# A minibinder interface with archaeal NusA

The target is the probable transcription termination protein NusA from Archaea, possibly a single domain of it.

Target sequence: MAVKLETEQIRMIALFESLTGAHVLDCVIDDEHNRAIFVVKEGQIGLAIGKKGQNVRRVQEQLGMDVEVVEHSEDPEKFIRNALFPARVKSVRVTERGNKKVAIVDVPESERGRVIGKGGRNIKKARILARRHHGIDDIIVT

Starting binder sequence: MEVELDREELRILVSQFKTKRRGDYRPEDLTFGPLVARFKRKFPGSSDAITERIARIFLRRMAELQ

Here is the predicted structure of the unmutated complex.
Amino acid sequence: MAVKLETEQIRMIALFESLTGAHVLDCVIDDEHNRAIFVVKEGQIGLAIGKKGQNVRRVQEQLGMDVEVVEHSEDPEKFIRNALFPARVKSVRVTERGNKKVAIVDVPESERGRVIGKGGRNIKKARILARRHHGIDDIIVT
Amino acid sequence: MEVELDREELRILVSQFKTKRRGDYRPEDLTFGPLVARFKRKFPGSSDAITERIARIFLRRMAELQ
């Protein structure tokens, strides 16, 4: 798996790893929502966040940005579920529609607002990461 | 500009940025030959092609910090 990064993202990854001890696989800067999104090695989400969130808060303070963390998975369906956490979904399945890969996320009505997020920020995060890490062209919320 | 990095390349580059700044290097050590030699010693499992590519990327990124 390869990702495209600028010098700033590589430096932000190095900072994140120095402060948390977690291995980072990707960093996405989302200017629209003033946040940096880090993808961490599977099994290391607890280390990345730290006790009561102390590690992620330290990163936020150093960057002056909101920070979100997503646990990586080689299973695209699990990865999308991780990207939408803490929103709860009924199921995630990946299918092909024509020449595109699409994830279908079945969502209880009560969770729809959390899955989409204010201003679409949560579904945008999931869409960006699913494309970068699993080649998924779209996420459809049903 | 963006560079495409696989996991091995990312690990090498990130390891060099964690505590190192331009001032931590002697000027003669921030050149292609010495850096390639250093990376080959630090990452002996990596191919020559990978270490040479990473040295070029590292030099360019260090120049951007000026």

All structures here are computed, and every change in binding is a prediction rather than a measurement.

## The first strand, first helix and adjoining loops

G23->A is predicted to leave binding about level with the starting design, which remains the baseline. Neither glycine nor alanine at this binder loop position holds a contact with the target. A hydrogen bond appears elsewhere, between binder R11 and target H23, without evident benefit.

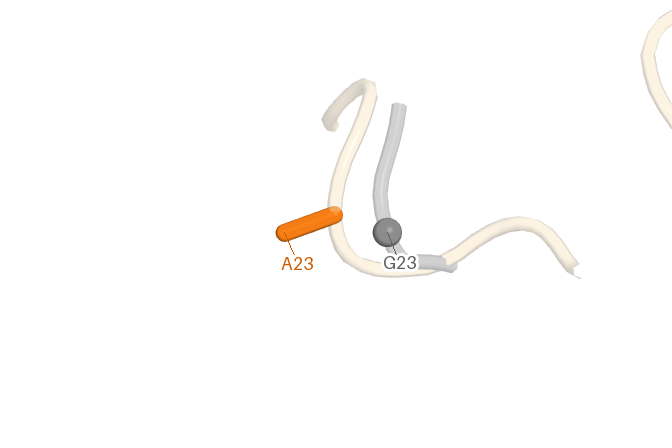
G23->A, with the old side chain in gray and the new in orange; target residues, blue in the close-ups, are too distant to appear here. Only one of the repeated predictions is pictured each time, with dashes for its possible hydrogen bonds; the text counts only contacts that most of the models share.

E4->M + L10->F sharply diminishes predicted binding. In the baseline, E4 on the binder's first strand lies against target A2 and K4, while L10 on its first helix nestles among target L5, I13 and L25. The variant cannot be placed reliably on the target. Phenylalanine may be too bulky for that hydrophobic patch, but either replacement could be responsible.

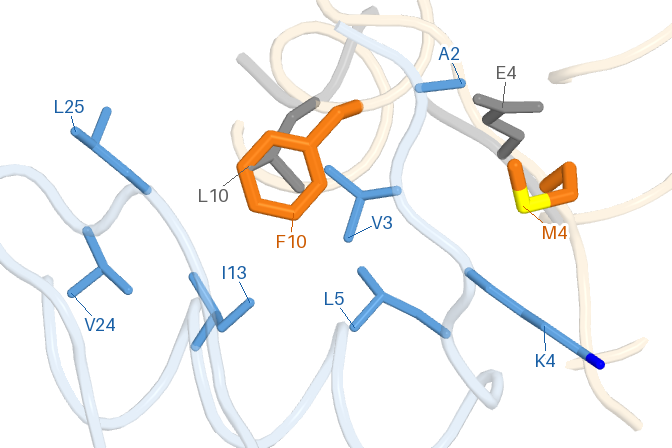
E4->M + L10->F, with target residues including A2, K4, L5, I13 and L25.

D24->G + M62->L is predicted to boost binding, and both replacements enter the baseline. Binder position 24 is in a loop and 62 is in the third helix, and neither engages the target steadily before or after. The contacts do not explain the gain or say which replacement supplies it.

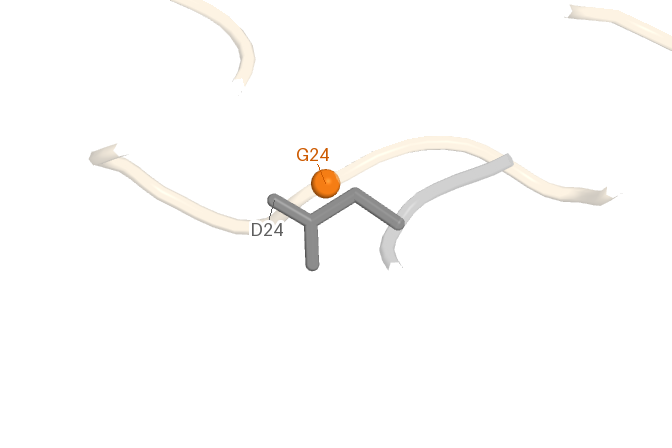
D24->G, with no target residue near enough to draw.

With R11->M + F17->M, both in the binder's first helix, predicted binding diminishes. Binder R11 forms a salt bridge with target E17 and a hydrogen bond to the backbone of target V24, and methionine loses both. At position 17, methionine still meets target I10 and R11, as the ring did, and binder D6 now leans on target A2. The lost polar contacts are a plausible cause, though a poorer fit at 17 may contribute.

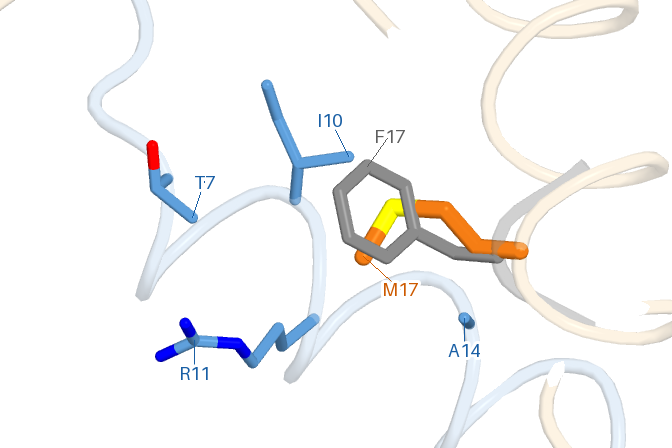
F17->M beside target T7, I10, R11 and A14.

D6->I is predicted to diminish binding greatly. Binder D6, in the loop between the first strand and helix, only grazes target M1 and A2, so its contacts hardly explain why the variant has no dependable bound structure. Aspartate often caps the start of a helix, a job isoleucine cannot do, so the cost may lie in the binder's own shape.

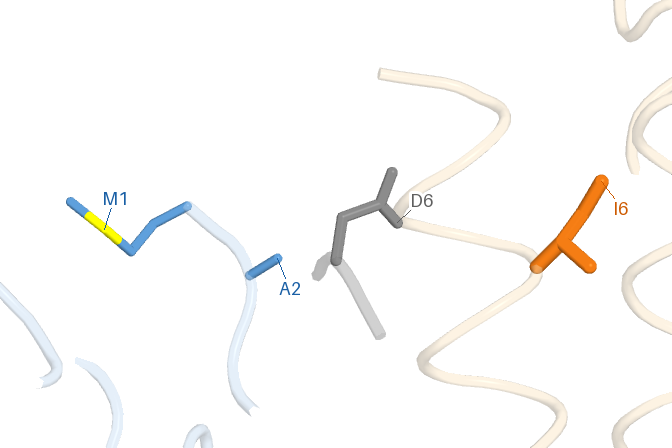
D6->I overlaid on the baseline pose, near target M1 and A2.

F17->D + R21->M strongly diminishes modelled binding. In the baseline, these first-helix residues supply a ring against target I10 and R11 and a hydrogen bond to target S18, respectively. The variant's placement is uncertain. Burying a carboxylate beside isoleucine is probably costly, but that effect cannot be separated from the loss of the arginine.

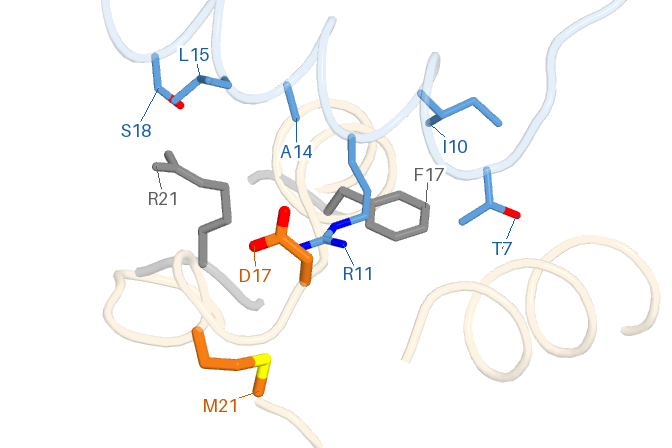
F17->D + R21->M overlaid on the baseline pose, with target residues including I10, R11, L15 and S18.

## The helices around target T7, I10 and I13

For T31->P + R61->M, the prediction is greatly diminished binding. Binder T31 sits in a loop with no lasting target contact, while R61, on the third helix, rests against target T7. No convincing complex emerges. Proline could distort the loop, or the arginine could matter, and this pair alone cannot distinguish the two.

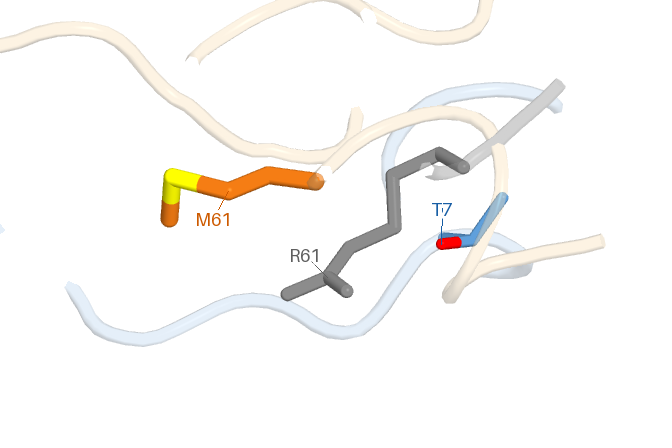
R61->M overlaid on the baseline pose, next to target T7.

L10->K is expected to diminish binding severely. It puts a charge where the binder's leucine faces the hydrophobic side chains of target L5, I13 and L25, and the binder no longer docks convincingly. The likely reason is the cost of stripping water from lysine in such a greasy site.

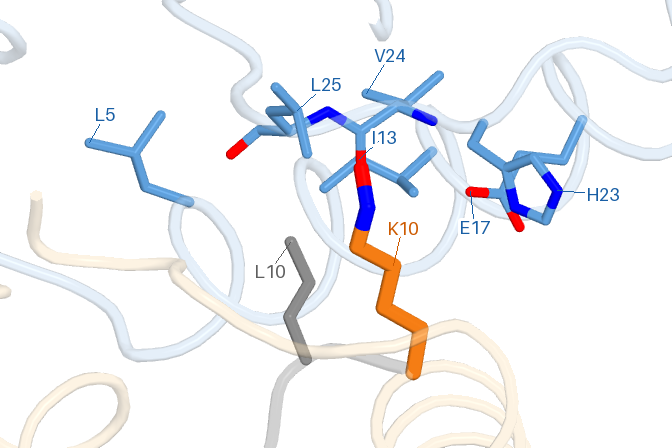
L10->K among target L5, I13, E17, H23, V24 and L25.

R61->M alone is predicted to boost binding greatly, and it joins the baseline. Methionine keeps the contact with target T7 and also reaches target I10, suggesting that a flexible nonpolar chain suits this surface better than a charged one. Binder M1 gains backbone hydrogen bonding to target T7, while binder E2 loses its contact with target L5. In hindsight, T31->P is the likely liability in the earlier pair.

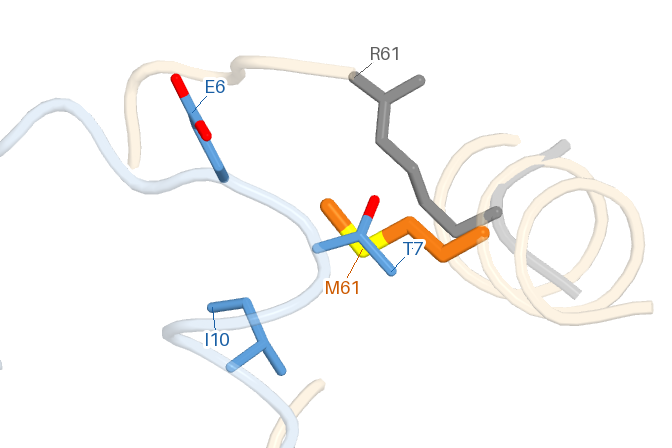
R61->M beside target E6, T7 and I10.

V14->N, in the binder's first helix, diminishes predicted binding by a wide margin. Valine fits against target I13 and A14. Asparagine stays against A14 and hydrogen-bonds to its backbone and to target E17, but gives up I13, and binder F17 loses touch with target R11. The new hydrogen bonds apparently do not repay the lost nonpolar packing.

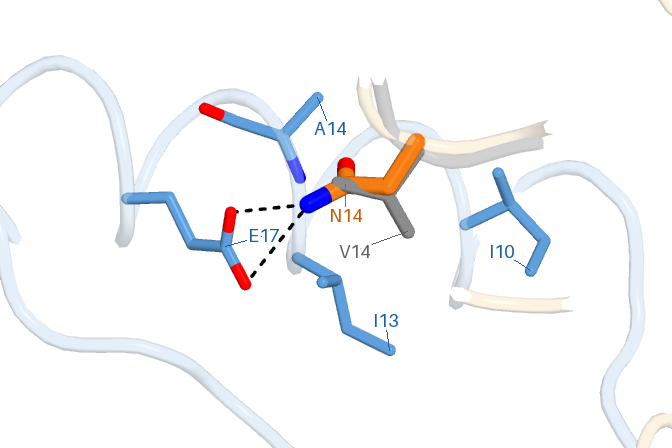
V14->N facing target I10, I13, A14 and E17.

M61->G is predicted to diminish binding heavily. The side-chain packing against target T7 and I10 disappears, as does a hydrogen bond from binder M1 to T7. The glycine backbone bonds to target R11, and binder L5 meets target I10, but these evidently fall short. Glycine may also loosen the third helix.

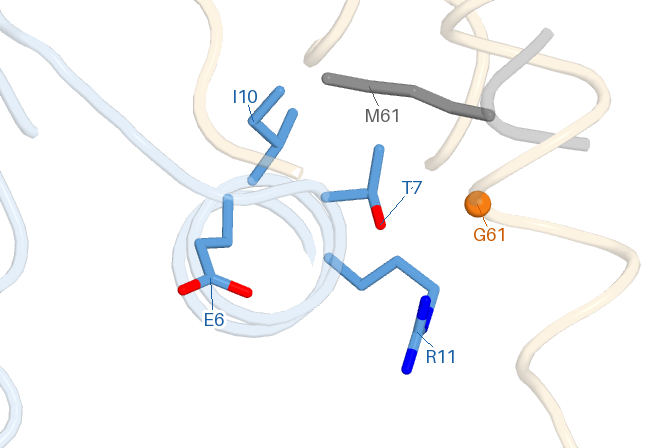
M61->G with target E6, T7, I10 and R11.

## The binder's N-terminal segment and helical surfaces

R7->N leaves predicted binding essentially unchanged and is not carried forward. At the start of the binder's first helix, arginine forms a salt bridge with target E74, whereas asparagine merely brushes target M1 and L25. The bridge seems dispensable, as is common where water competes for both charges.

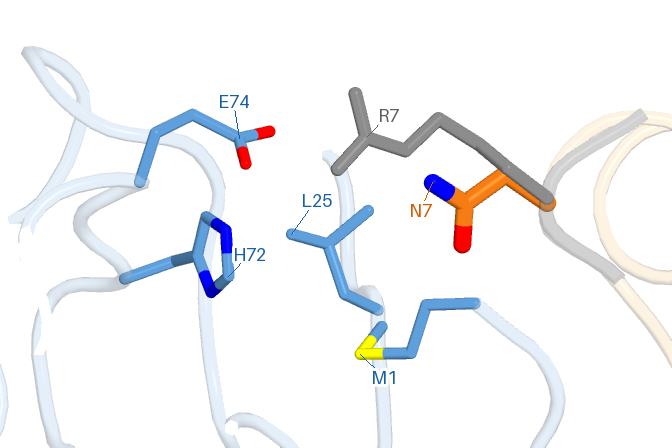
R7->N near target M1, L25, H72 and E74.

M1->N + D6->V greatly diminishes computed binding. In the baseline, binder M1 bonds to target T7 through its backbone and binder D6 skims target M1 and A2; the variant has no trustworthy placement. Asparagine could in principle keep those backbone bonds, so suspicion falls on valine, which is beta-branched like the isoleucine tried at 6. The pair does not prove it.

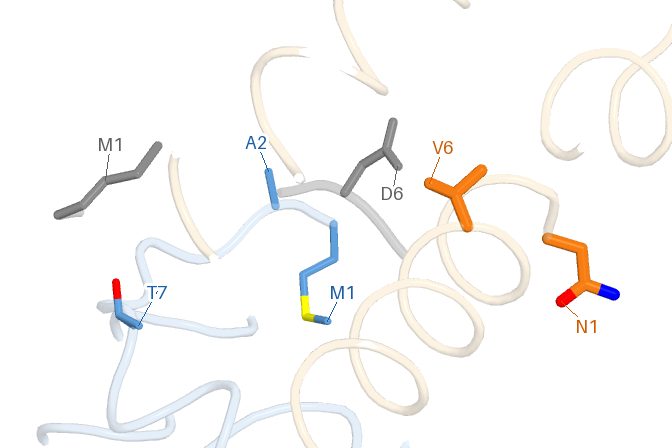
M1->N + D6->V overlaid on the baseline pose, with target M1, A2 and T7.

M61->S is predicted to diminish binding. Serine touches target T7 and hydrogen-bonds to it, but does not reach target I10. As with glycine, binder L5 picks up I10 and binder M1 loses a hydrogen bond to T7. Of the residues tried at 61, only methionine spans T7 and I10, which probably explains its advantage.

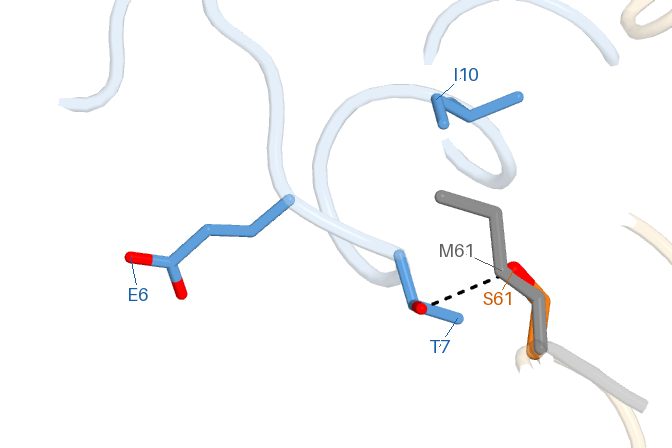
M61->S beside target E6, T7 and I10.

Q16->A boosts predicted binding and becomes part of the baseline. Neither residue at this first-helix position has a persistent target contact, so the interface offers no direct explanation. Alanine favors helices and may steady the one that presents binder L13, V14 and F17.

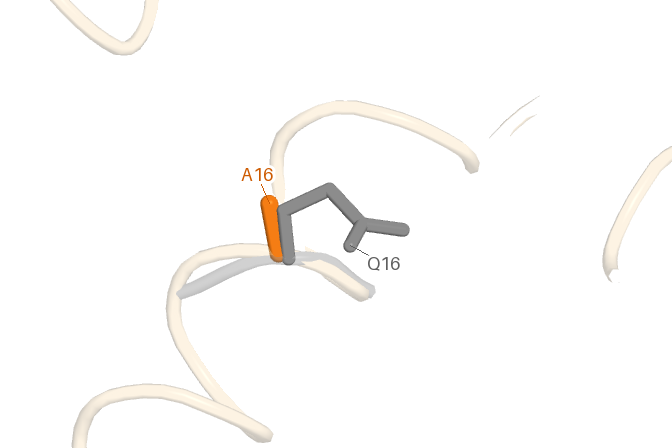
Q16->A, with no target residue within drawing range.

With D6->E + L10->M, predicted binding holds about steady, and the baseline is kept. Glutamate turns a glancing contact into a hydrogen bond to the backbone of target M1 and packing against target A2. Methionine touches target L5 and L25, where leucine in this baseline touches only L25. Preserving the acid and the flexible hydrophobe appears acceptable, although the added contacts bring no net gain.

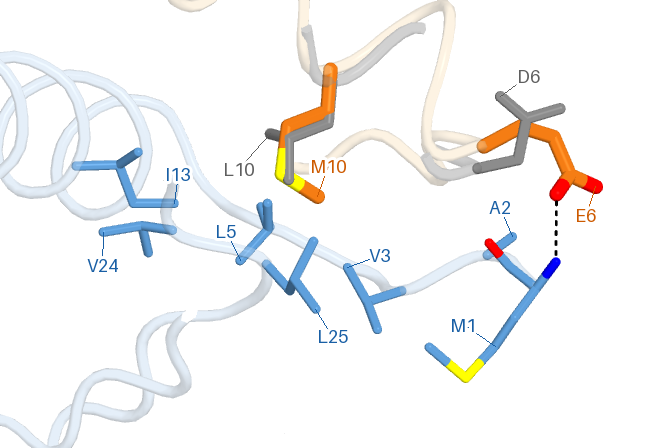
D6->E + L10->M, with target residues including M1, A2, L5, I13 and L25.

E4->H + L13->K is predicted to diminish binding steeply. In the baseline, binder E4 lies along target A2 and K4 and binder L13 covers target I10, but the variant finds no well-defined seat. Lysine against isoleucine is a plausible mismatch, and so is removing an acid beside target K4. Neither replacement is tested alone.

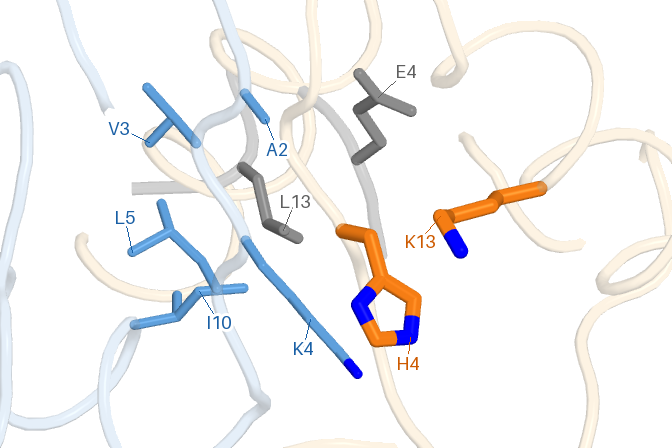
E4->H + L13->K with target A2, V3, K4, L5 and I10.

## What the NusA surface wants

The best design overall carries Q16->A + D24->G + R61->M + M62->L and is predicted to bind far better than the start, with a confidently modelled interface.

Final binder sequence: MEVELDREELRILVSAFKTKRRGGYRPEDLTFGPLVARFKRKFPGSSDAITERIARIFLRMLAELQ

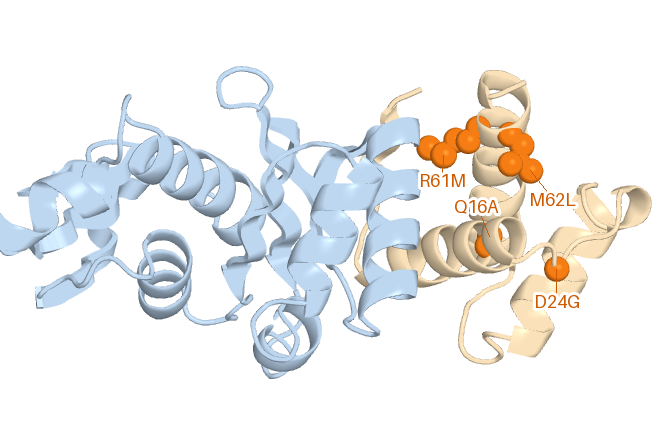
The whole final complex, with the target in pale blue, the binder in pale orange and side chains that differ from the start as orange spheres.

The predictions favor a binder that pairs a strand with the target's N-terminal strand and covers the neighboring helix with nonpolar side chains. Binder V3 and L5 make backbone hydrogen bonds to target L5 and V3, respectively, and binder M1 extends the pairing to target T7.

On the binder's first helix, the favored face has leucine or perhaps methionine at 10 against target L25, and a small hydrophobe at 14 against target I13 and A14. Binder L13 and F17 cover target I10, though their importance is inferred from paired replacements. On the third helix, position 61 does best with a long nonpolar side chain that reaches both target T7 and I10.

Around this core, binder R11 and K18 form salt bridges with target E17, while the bridge from binder R7 appears optional. The predictions also favor an acidic residue at binder position 6 and alanine at 16 and, less certainly, keeping binder E4. They disfavor charged or polar side chains on the hydrophobic face, short ones at 61, beta-branched hydrophobes at 6 and probably proline at 31.